Student: The target is an HTH cro/C1-type domain-containing protein, or perhaps one domain of it, and the binder is an 89-residue minibinder.
Target sequence: MAVSYKKLFHLLIEKNMTNAQLQQEAGFSANIITRLKRNRYISLESVESICHVLNCGVDDILEFVPENNGGKENG
Starting binder sequence: SLQLERDLAEASALFAEVERMVAAGASPGELRRVAEEIVAVALRQEGARDWAVYISGYLQRFIETGDRDNLSKAETALITMIDHMEPDQ

Folding the sequences together gives this model.
Amino acid sequence: MAVSYKKLFHLLIEKNMTNAQLQQEAGFSANIITRLKRNRYISLESVESICHVLNCGVDDILEFVPENNGGKENG
Amino acid sequence: SLQLERDLAEASALFAEVERMVAAGASPGELRRVAEEIVAVALRQEGARDWAVYISGYLQRFIETGDRDNLSKAETALITMIDHMEPDQ
Repeated sequence: MAVSYKKLFHLLIEKNMTNAQLQQEAGFSANIITRLKRNRYISLESVESICHVLNCGVDDILEFVPENNGGKENG
Repeated sequence: SLQLERDLAEASALFAEVERMVAAGASPGELRRVAEEIVAVALRQEGARDWAVYISGYLQRFIETGDRDNLSKAETALITMIDHMEPDQ
């Protein structure tokens, strides 16, 4: 299983929010944005911060996907 | 990455041109031509096809409906795409 944040980035665009604005509002480091862009795990504290900023649930920003060779990212 | 910064600046200028054209009463056909230029900027990047579909979809909805929120979302999608294409630190 792998994590995908495709839902997060679509939700940000629907809210007219850039990655930089998310970082600023959530108050976490640029490293957290990098991990999100690369579909890497982040702390539950960071997940909580994102959900607070976006007023949403965890299932609105991430999903666990089967690992396929050559699977899609973002989009 | 100087190249991605130049592409962002070019796209931002094209979005600003769309705003001026709307204020001047441009036709949908005129707007579609600039929208195609914006999508072409997106397609310069390897792996940008899914992003270009989103950008194109938002631009088309803006042209069809006049809902400026879709123009803003198209720009945000392009900024997000370029941010994803930047090399990691």
Every structure and every verdict here is computed: the labels reflect how good an interface is predicted to look, and no experiment stands behind them.

Student: The starting design is the first incumbent, the best so far. What happens when one design carries Y58W on the binder's helix 3, with D69E and D83N on its helix 4?

Tutor: Together, the three changes are predicted to be strongly deleterious, so the incumbent stays. In the incumbent, Tyr58 lies against the target's Ile13 and hydrogen-bonds to its Glu14. Asp69 only grazes the target's Asn16, while Asp83 hydrogen-bonds to Asn19 and forms a salt bridge with Lys37. With the changes, the model finds no placement it trusts, so there are no new contacts to read. D83N removes the negative charge facing Lys37, which may contribute, but the three cannot be separated.

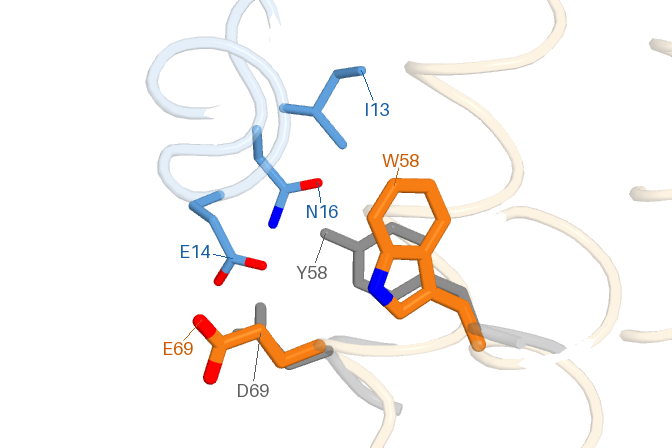
Y58W and D69E near the target's Ile13, Glu14 and Asn16, with the old side chains gray, the new ones orange and the target's residues blue; the variant is laid onto the earlier design's pose. Throughout, dashed lines are the polar contacts of just the one model drawn; the text counts only contacts that most of the models share.

Student: What about S72L and A77M, both on helix 4 of the binder?

Tutor: This pair is also predicted to be strongly deleterious, and the incumbent is unchanged. Ser72 sits at the edge of the interface, just reaching the target's Asn16, and Ala77 rests directly on Ile13. The modelled complex loses its reliable placement once both are replaced. Two larger side chains may simply be too bulky here, though the design does not show which one matters more.

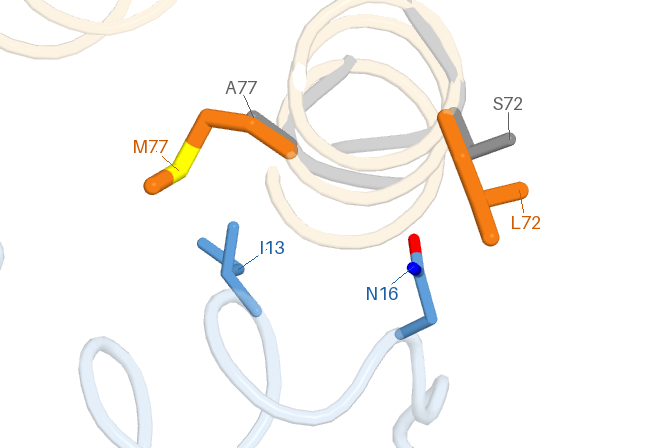
A77M and S72L near the target's Ile13 and Asn16, with the variant laid onto the earlier design's pose.

Student: Now the opposite at position 77: A77G, combined with D50V on helix 3?

Tutor: Strongly deleterious is the prediction again, and the incumbent holds. Ala77 gives up its small side chain, the part that can rest on the target's Ile13. Asp50 has only slight contact with the target's Asn74, and valine removes its charge. The model again cannot place the pair of proteins with confidence. Losing the methyl group beside Ile13 is a plausible factor, but D50V comes along with it.

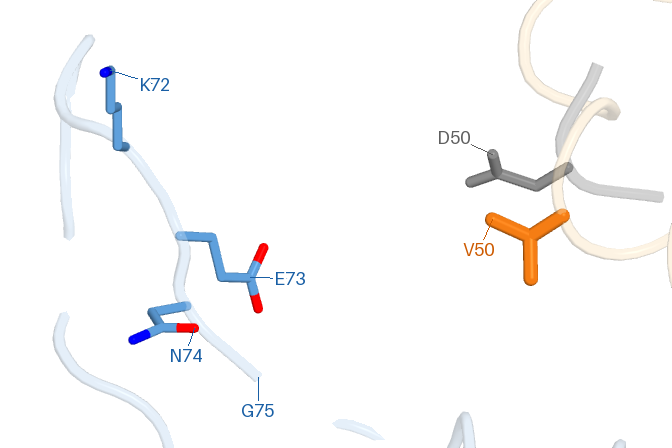
D50V near the target's Lys72, Glu73, Asn74 and Gly75.

Student: And D50N with Y58V on helix 3, plus I79T on helix 4?

Tutor: The predictions call this trio strongly deleterious, so nothing carries forward. Asp50 and Ile79 are marginal in the incumbent, grazing the target's Asn74 and Thr18. Tyr58 does more, covering Ile13 and hydrogen-bonding to Glu14. No dependable pose comes back for the variant. Valine's side chain cannot make a hydrogen bond, which may be part of the problem, but no change is tested alone.

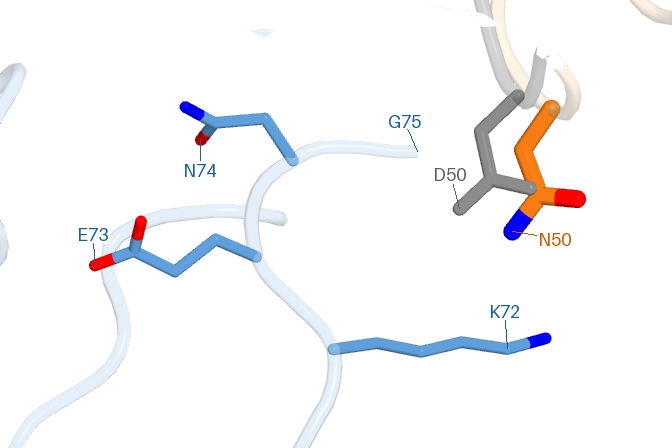
D50N near the target's Lys72, Glu73, Asn74 and Gly75, with the variant laid onto the earlier design's pose.

Student: What does T76Y on helix 4 do together with D88S in the loop near the binder's end?

Tutor: The combination is predicted to be strongly deleterious; the incumbent remains. Here the new contacts can be read. Thr76 touches the target's Ile13, Asn16 and Thr18 and hydrogen-bonds to Asn16, whereas Tyr76 keeps only Ile13. Asp88 has a salt bridge with the target's Arg38, and Ser88 holds nothing steadily. Asp83 also loses its hydrogen bond to Asn19 and its backbone bond to Lys37, and Glu86 loses its backbone bond to Arg38. Asp50 gains contact with Lys6, and Tyr58 now hydrogen-bonds to His10, but this does not appear to compensate. Serine carries no charge to pair with Arg38, a likely but unisolated part of the loss.

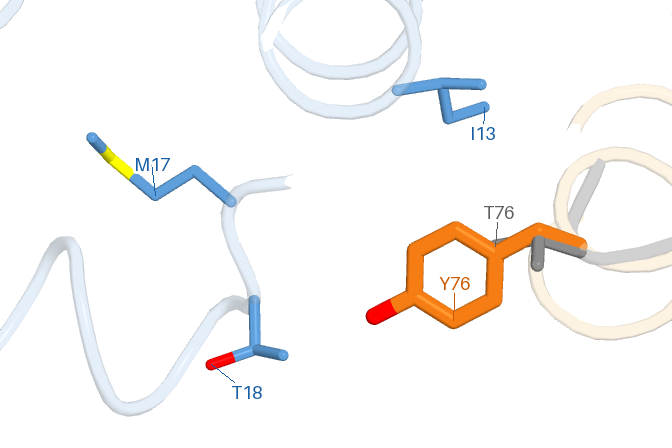
T76Y near the target's Ile13, Met17 and Thr18, with the old binder laid onto the new pose.

Student: Next is a single change on helix 4, K73V. How does it fare?

Tutor: On its own, K73V is predicted to be strongly deleterious, and the incumbent stays. Lys73 lies along the target's Glu14 and Asn16 and forms a salt bridge with Glu14. With valine there, the model has no pose worth trusting. The likely reason is charge: valine offers nothing to pair with Glu14.

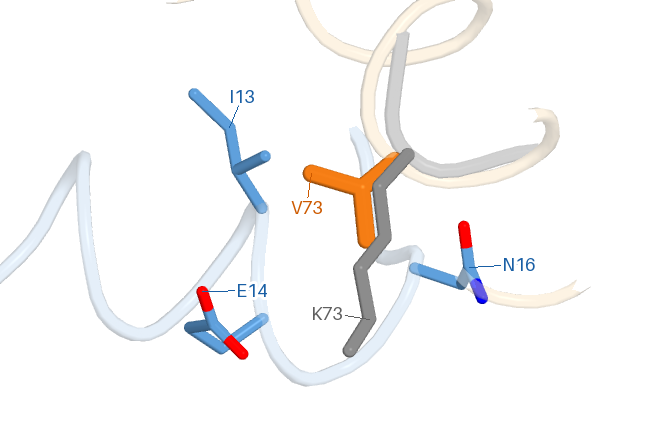
K73V near the target's Ile13, Glu14 and Asn16, with the variant laid onto the earlier design's pose.

Student: Then Y54W and Q60E, both on helix 3?

Tutor: Beneficial, according to the predictions, so this design becomes the incumbent. Tyr54 rests on the target's His10 alone, while Trp54 reaches Lys6, His10 and Ile13. Nearby, Trp51 also picks up Phe9. Residue 60 has no steady contact with the target before or after. The larger aromatic surface of tryptophan probably helps, but the share due to Q60E is unknown.

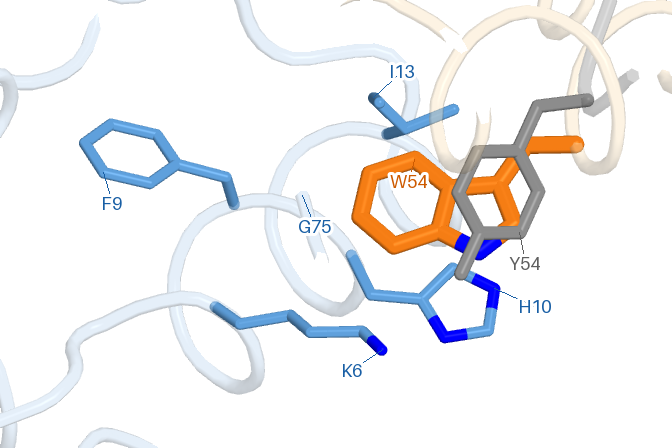
Y54W near the target's Lys6, Phe9, His10, Ile13 and Gly75.

Student: On that incumbent, what does H84N do near the end of helix 4?

Tutor: H84N is predicted to be beneficial and is carried forward. His84 already touches the target's Phe9 and Lys37, and its backbone hydrogen-bonds to Arg38. Asn84 keeps all of that and adds a hydrogen bond to Asn19. The backbone of Lys73 also gains one to Asn16. A small polar side chain seems to suit this spot, where asparagine meets asparagine.

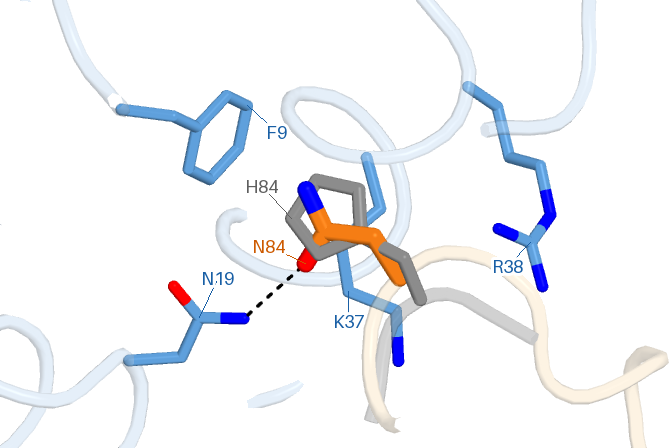
H84N near the target's Phe9, Asn19, Lys37 and Arg38.

Student: What about the next residue along, with M85N?

Tutor: That change is predicted to be strongly deleterious, so the incumbent is kept. Residue 85 has no steady contact with the target in either version, yet its surroundings shift. Trp51 and Trp54 both come away from the target's Ile13, and Lys73 loses its backbone bond to Asn16, while Thr80 gains contact with Ile13. Direct contacts cannot explain this. Perhaps the hydrophobic methionine supports the binder's own structure, which polar asparagine would do less well.

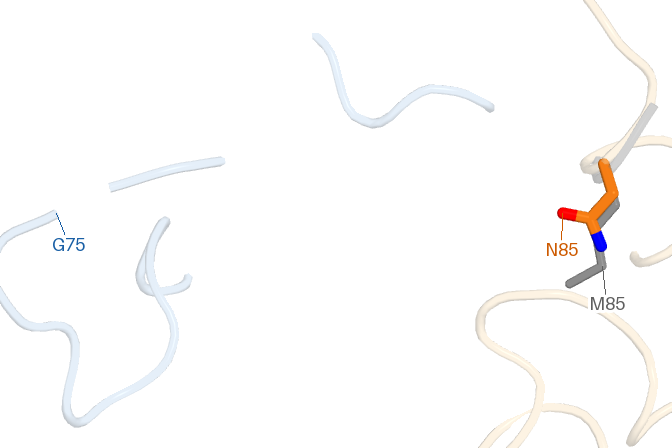
M85N, with the target's Gly75 drawn.

Student: D83E keeps the negative charge on helix 4. How is it ranked?

Tutor: Despite the conserved charge, it is predicted to be strongly deleterious, and the incumbent stands. Asp83 hydrogen-bonds to the target's Asn19, forms a salt bridge with Lys37 and also bonds to Lys37 through its backbone. Glu83 merely brushes both residues. Thr76 loses its contact and hydrogen bond with Asn16 as well. The longer side chain probably does not fit where the shorter one does, so charge alone is not enough.

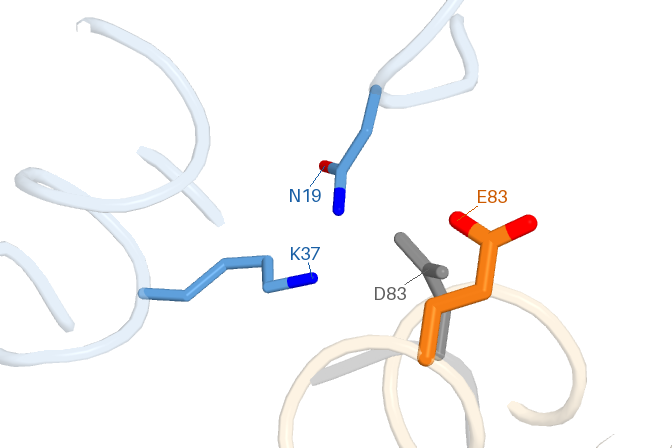
D83E near the target's Asn19 and Lys37.

Student: Could position 84 take an aromatic, as in N84Y?

Tutor: The predictions say no: N84Y is strongly deleterious and is dropped. Tyr84 still lies against the target's Phe9 and Lys37, but the hydrogen bond to Asn19 and the backbone bond to Arg38 both disappear. Tyrosine is polar too, so its bulk is the likelier problem.

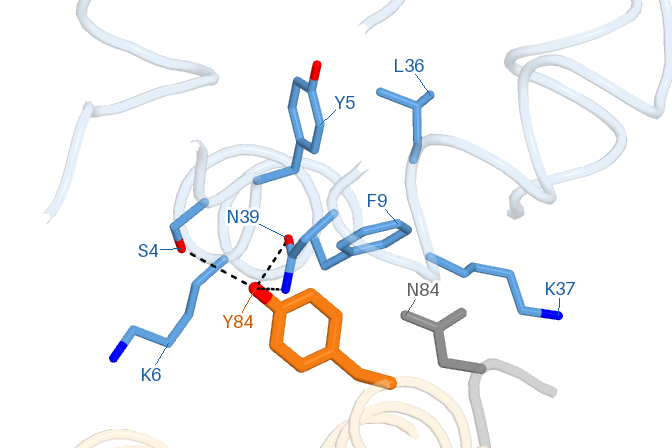
N84Y near the target's Ser4, Tyr5, Lys6, Phe9, Leu36, Lys37 and Asn39.

Student: Back to position 77, this time alone, with A77T?

Tutor: A77T is predicted to be deleterious, a plain loss rather than a large one, and the incumbent remains. Thr77 still touches the target's Ile13, but Trp51 and Thr76 no longer do, and Lys73 loses its backbone bond to Asn16. Even a modest increase in size and polarity seems to disturb the neighbours.

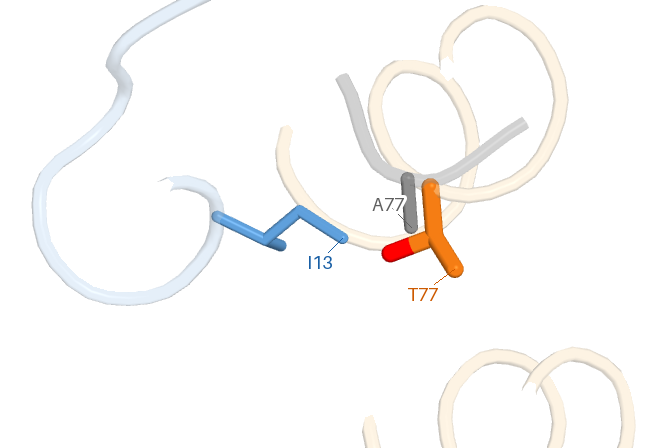
A77T near the target's Ile13.

Student: What if the charge at position 50 is reversed, with D50R on helix 3?

Tutor: This one is predicted to be neutral, so the incumbent is not replaced. In the current incumbent, Asp50 contacts the target's Lys6 and pairs with it in a salt bridge. Arg50 puts a like charge close to Lys6, but its side chain hydrogen-bonds to the backbone of Gly75, which Trp51 now touches too. Lys73 loses a hydrogen bond to the backbone of Glu14. The new bond may offset the lost charge pairing.

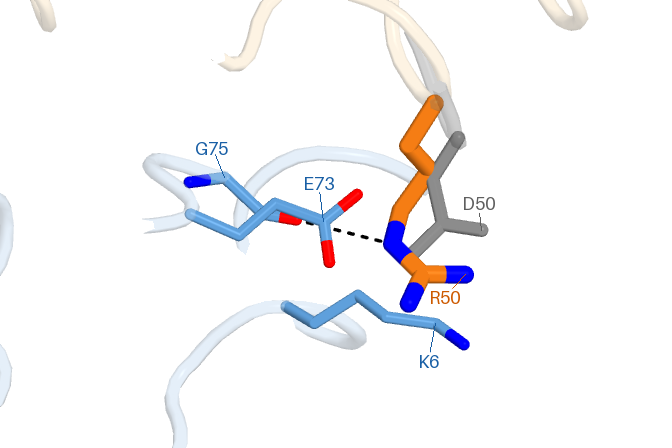
D50R near the target's Lys6, Glu73 and Gly75.

Student: How about W51M and Y58F on helix 3 with A77E on helix 4?

Tutor: Taken together they are predicted to be strongly deleterious, leaving the incumbent as it is. All three positions meet the target's Ile13; Trp51 also touches Phe9, and Tyr58 contacts and hydrogen-bonds to Glu14. The model cannot settle on a credible pose for the variant. A77E puts a charge beside hydrophobic Ile13, which is probably unfavourable, but the blame cannot be divided.

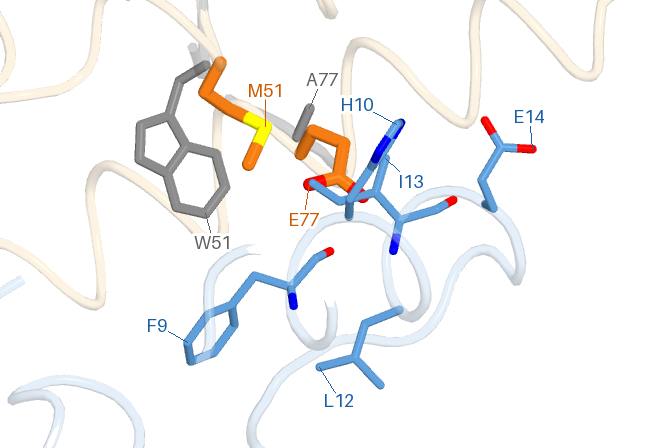
W51M and A77E near the target's Phe9, His10, Leu12, Ile13 and Glu14, with the variant laid onto the earlier design's pose.

Student: And W51F by itself?

Tutor: W51F is predicted to be beneficial, and it joins the incumbent. Trp51 covers the target's Phe9 and Ile13. Phe51 gives up Phe9, keeps Ile13 and gains Gly75, while Thr80 newly reaches Ile13. A smaller aromatic appears to be enough here, and may leave room for its neighbours.

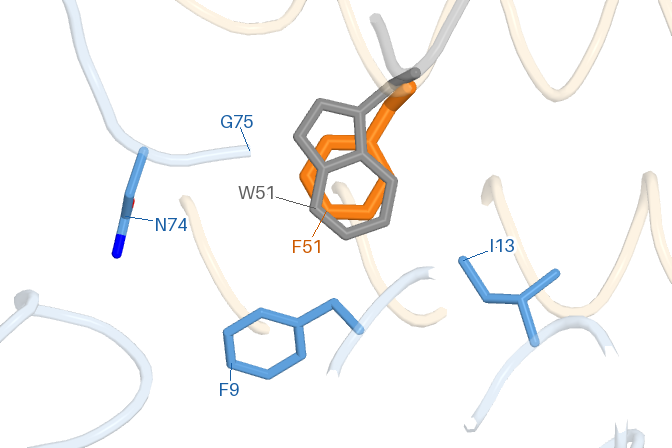
W51F near the target's Phe9, Ile13, Asn74 and Gly75.

Student: What does G47A do in the loop before helix 3?

Tutor: No real difference: it is predicted to be neutral, and the incumbent stays. Gly47 grazes the target's Glu73, Asn74 and Gly75, and Ala47 has no steady contact. Thr80 also loses Ile13. Contacts as slight as those of Gly47 probably contribute little.

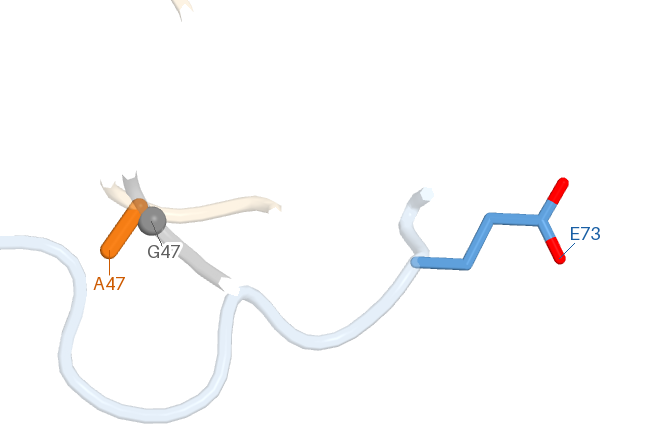
G47A near the target's Glu73.

Student: Next come D50Y on helix 3, N84D on helix 4 and P87K in the final loop?

Tutor: As a set, they are predicted to be strongly deleterious, and none is kept. Asp50 touches the target's Lys6 and Gly75 and has a salt bridge with Lys6. Asn84 makes the contacts that arrived with H84N, and Pro87 just reaches Arg38. The variant yields no pose to rely on. P87K brings a positive charge towards positive Arg38, a possible cause, though the three changes are not tested apart.

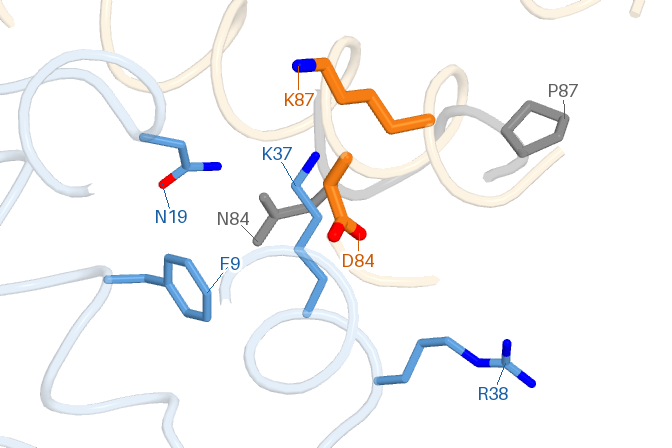
N84D and P87K near the target's Phe9, Asn19, Lys37 and Arg38.

Student: What about G47A again, now with A42V on helix 2 and F62Y on helix 3?

Tutor: This design is predicted to be beneficial and becomes the incumbent. The contacts do not explain why: residues 42 and 62 have no steady contact with the target before or after, and residue 47 only loses its grazing ones. G47A alone is neutral, so the gain may come from A42V, F62Y or the combination, perhaps through the binder's own structure.

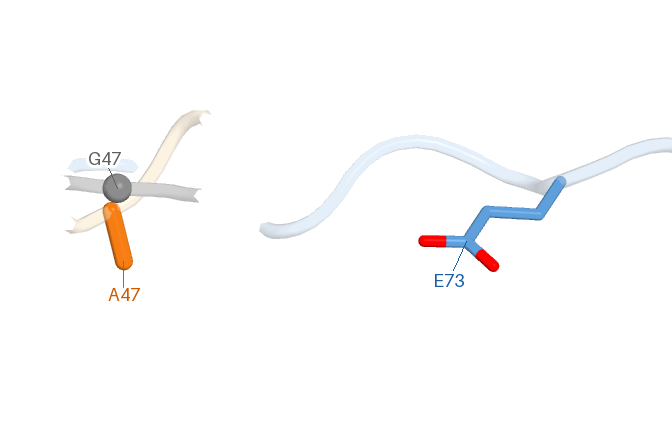
G47A near the target's Glu73.

Student: So which design is best overall, and how does it compare with the start?

Tutor: This last incumbent is the best, and it is predicted to be far better than the starting design. It carries A42V, G47A, W51F, Y54W, Q60E, F62Y and H84N.
Final binder sequence: SLQLERDLAEASALFAEVERMVAAGASPGELRRVAEEIVAVVLRQEAARDFAVWISGYLERYIETGDRDNLSKAETALITMIDNMEPDQ

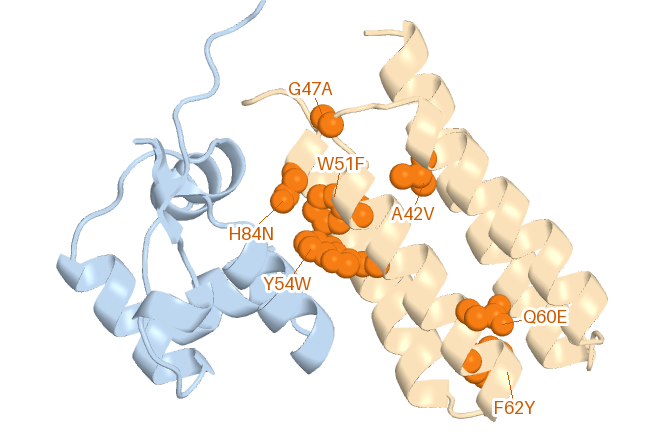
The whole final complex, with the target pale blue, the binder pale orange and the side chains that differ from the start shown as orange spheres.

Student: What does this target want from a binder, then?

Tutor: The predictions favor a hydrophobic centre on the target's Ile13 with polar and charged partners around it. On helix 3, position 51 does well with phenylalanine, and position 54 probably suits tryptophan, which reaches Lys6, Phe9, His10 and Ile13 in the final model, though it was tested only alongside Q60E. Tyr58 is worth keeping for Ile13 and Glu14; its replacements all fail, but always in company.

On helix 4, position 77 wants alanine. Threonine alone is worse, and glycine, methionine and glutamate all appear in failed combinations. Position 73 needs lysine's positive charge for Glu14. Position 83 needs aspartate in particular, since glutamate fails alone. Position 84 favors a small polar asparagine over histidine or the bulkier tyrosine. Thr76 is best left to hold Asn16, and Asp88 to pair with Arg38, although those two were changed only together.

Position 50 is more forgiving: aspartate pairs with Lys6, yet arginine is predicted to do about as well. What to avoid is bulk or charge against Ile13, loss of the charges facing Glu14 and Lys37, and careless changes away from the interface. Met85 touches nothing steadily, and replacing it with asparagine is still predicted to be costly.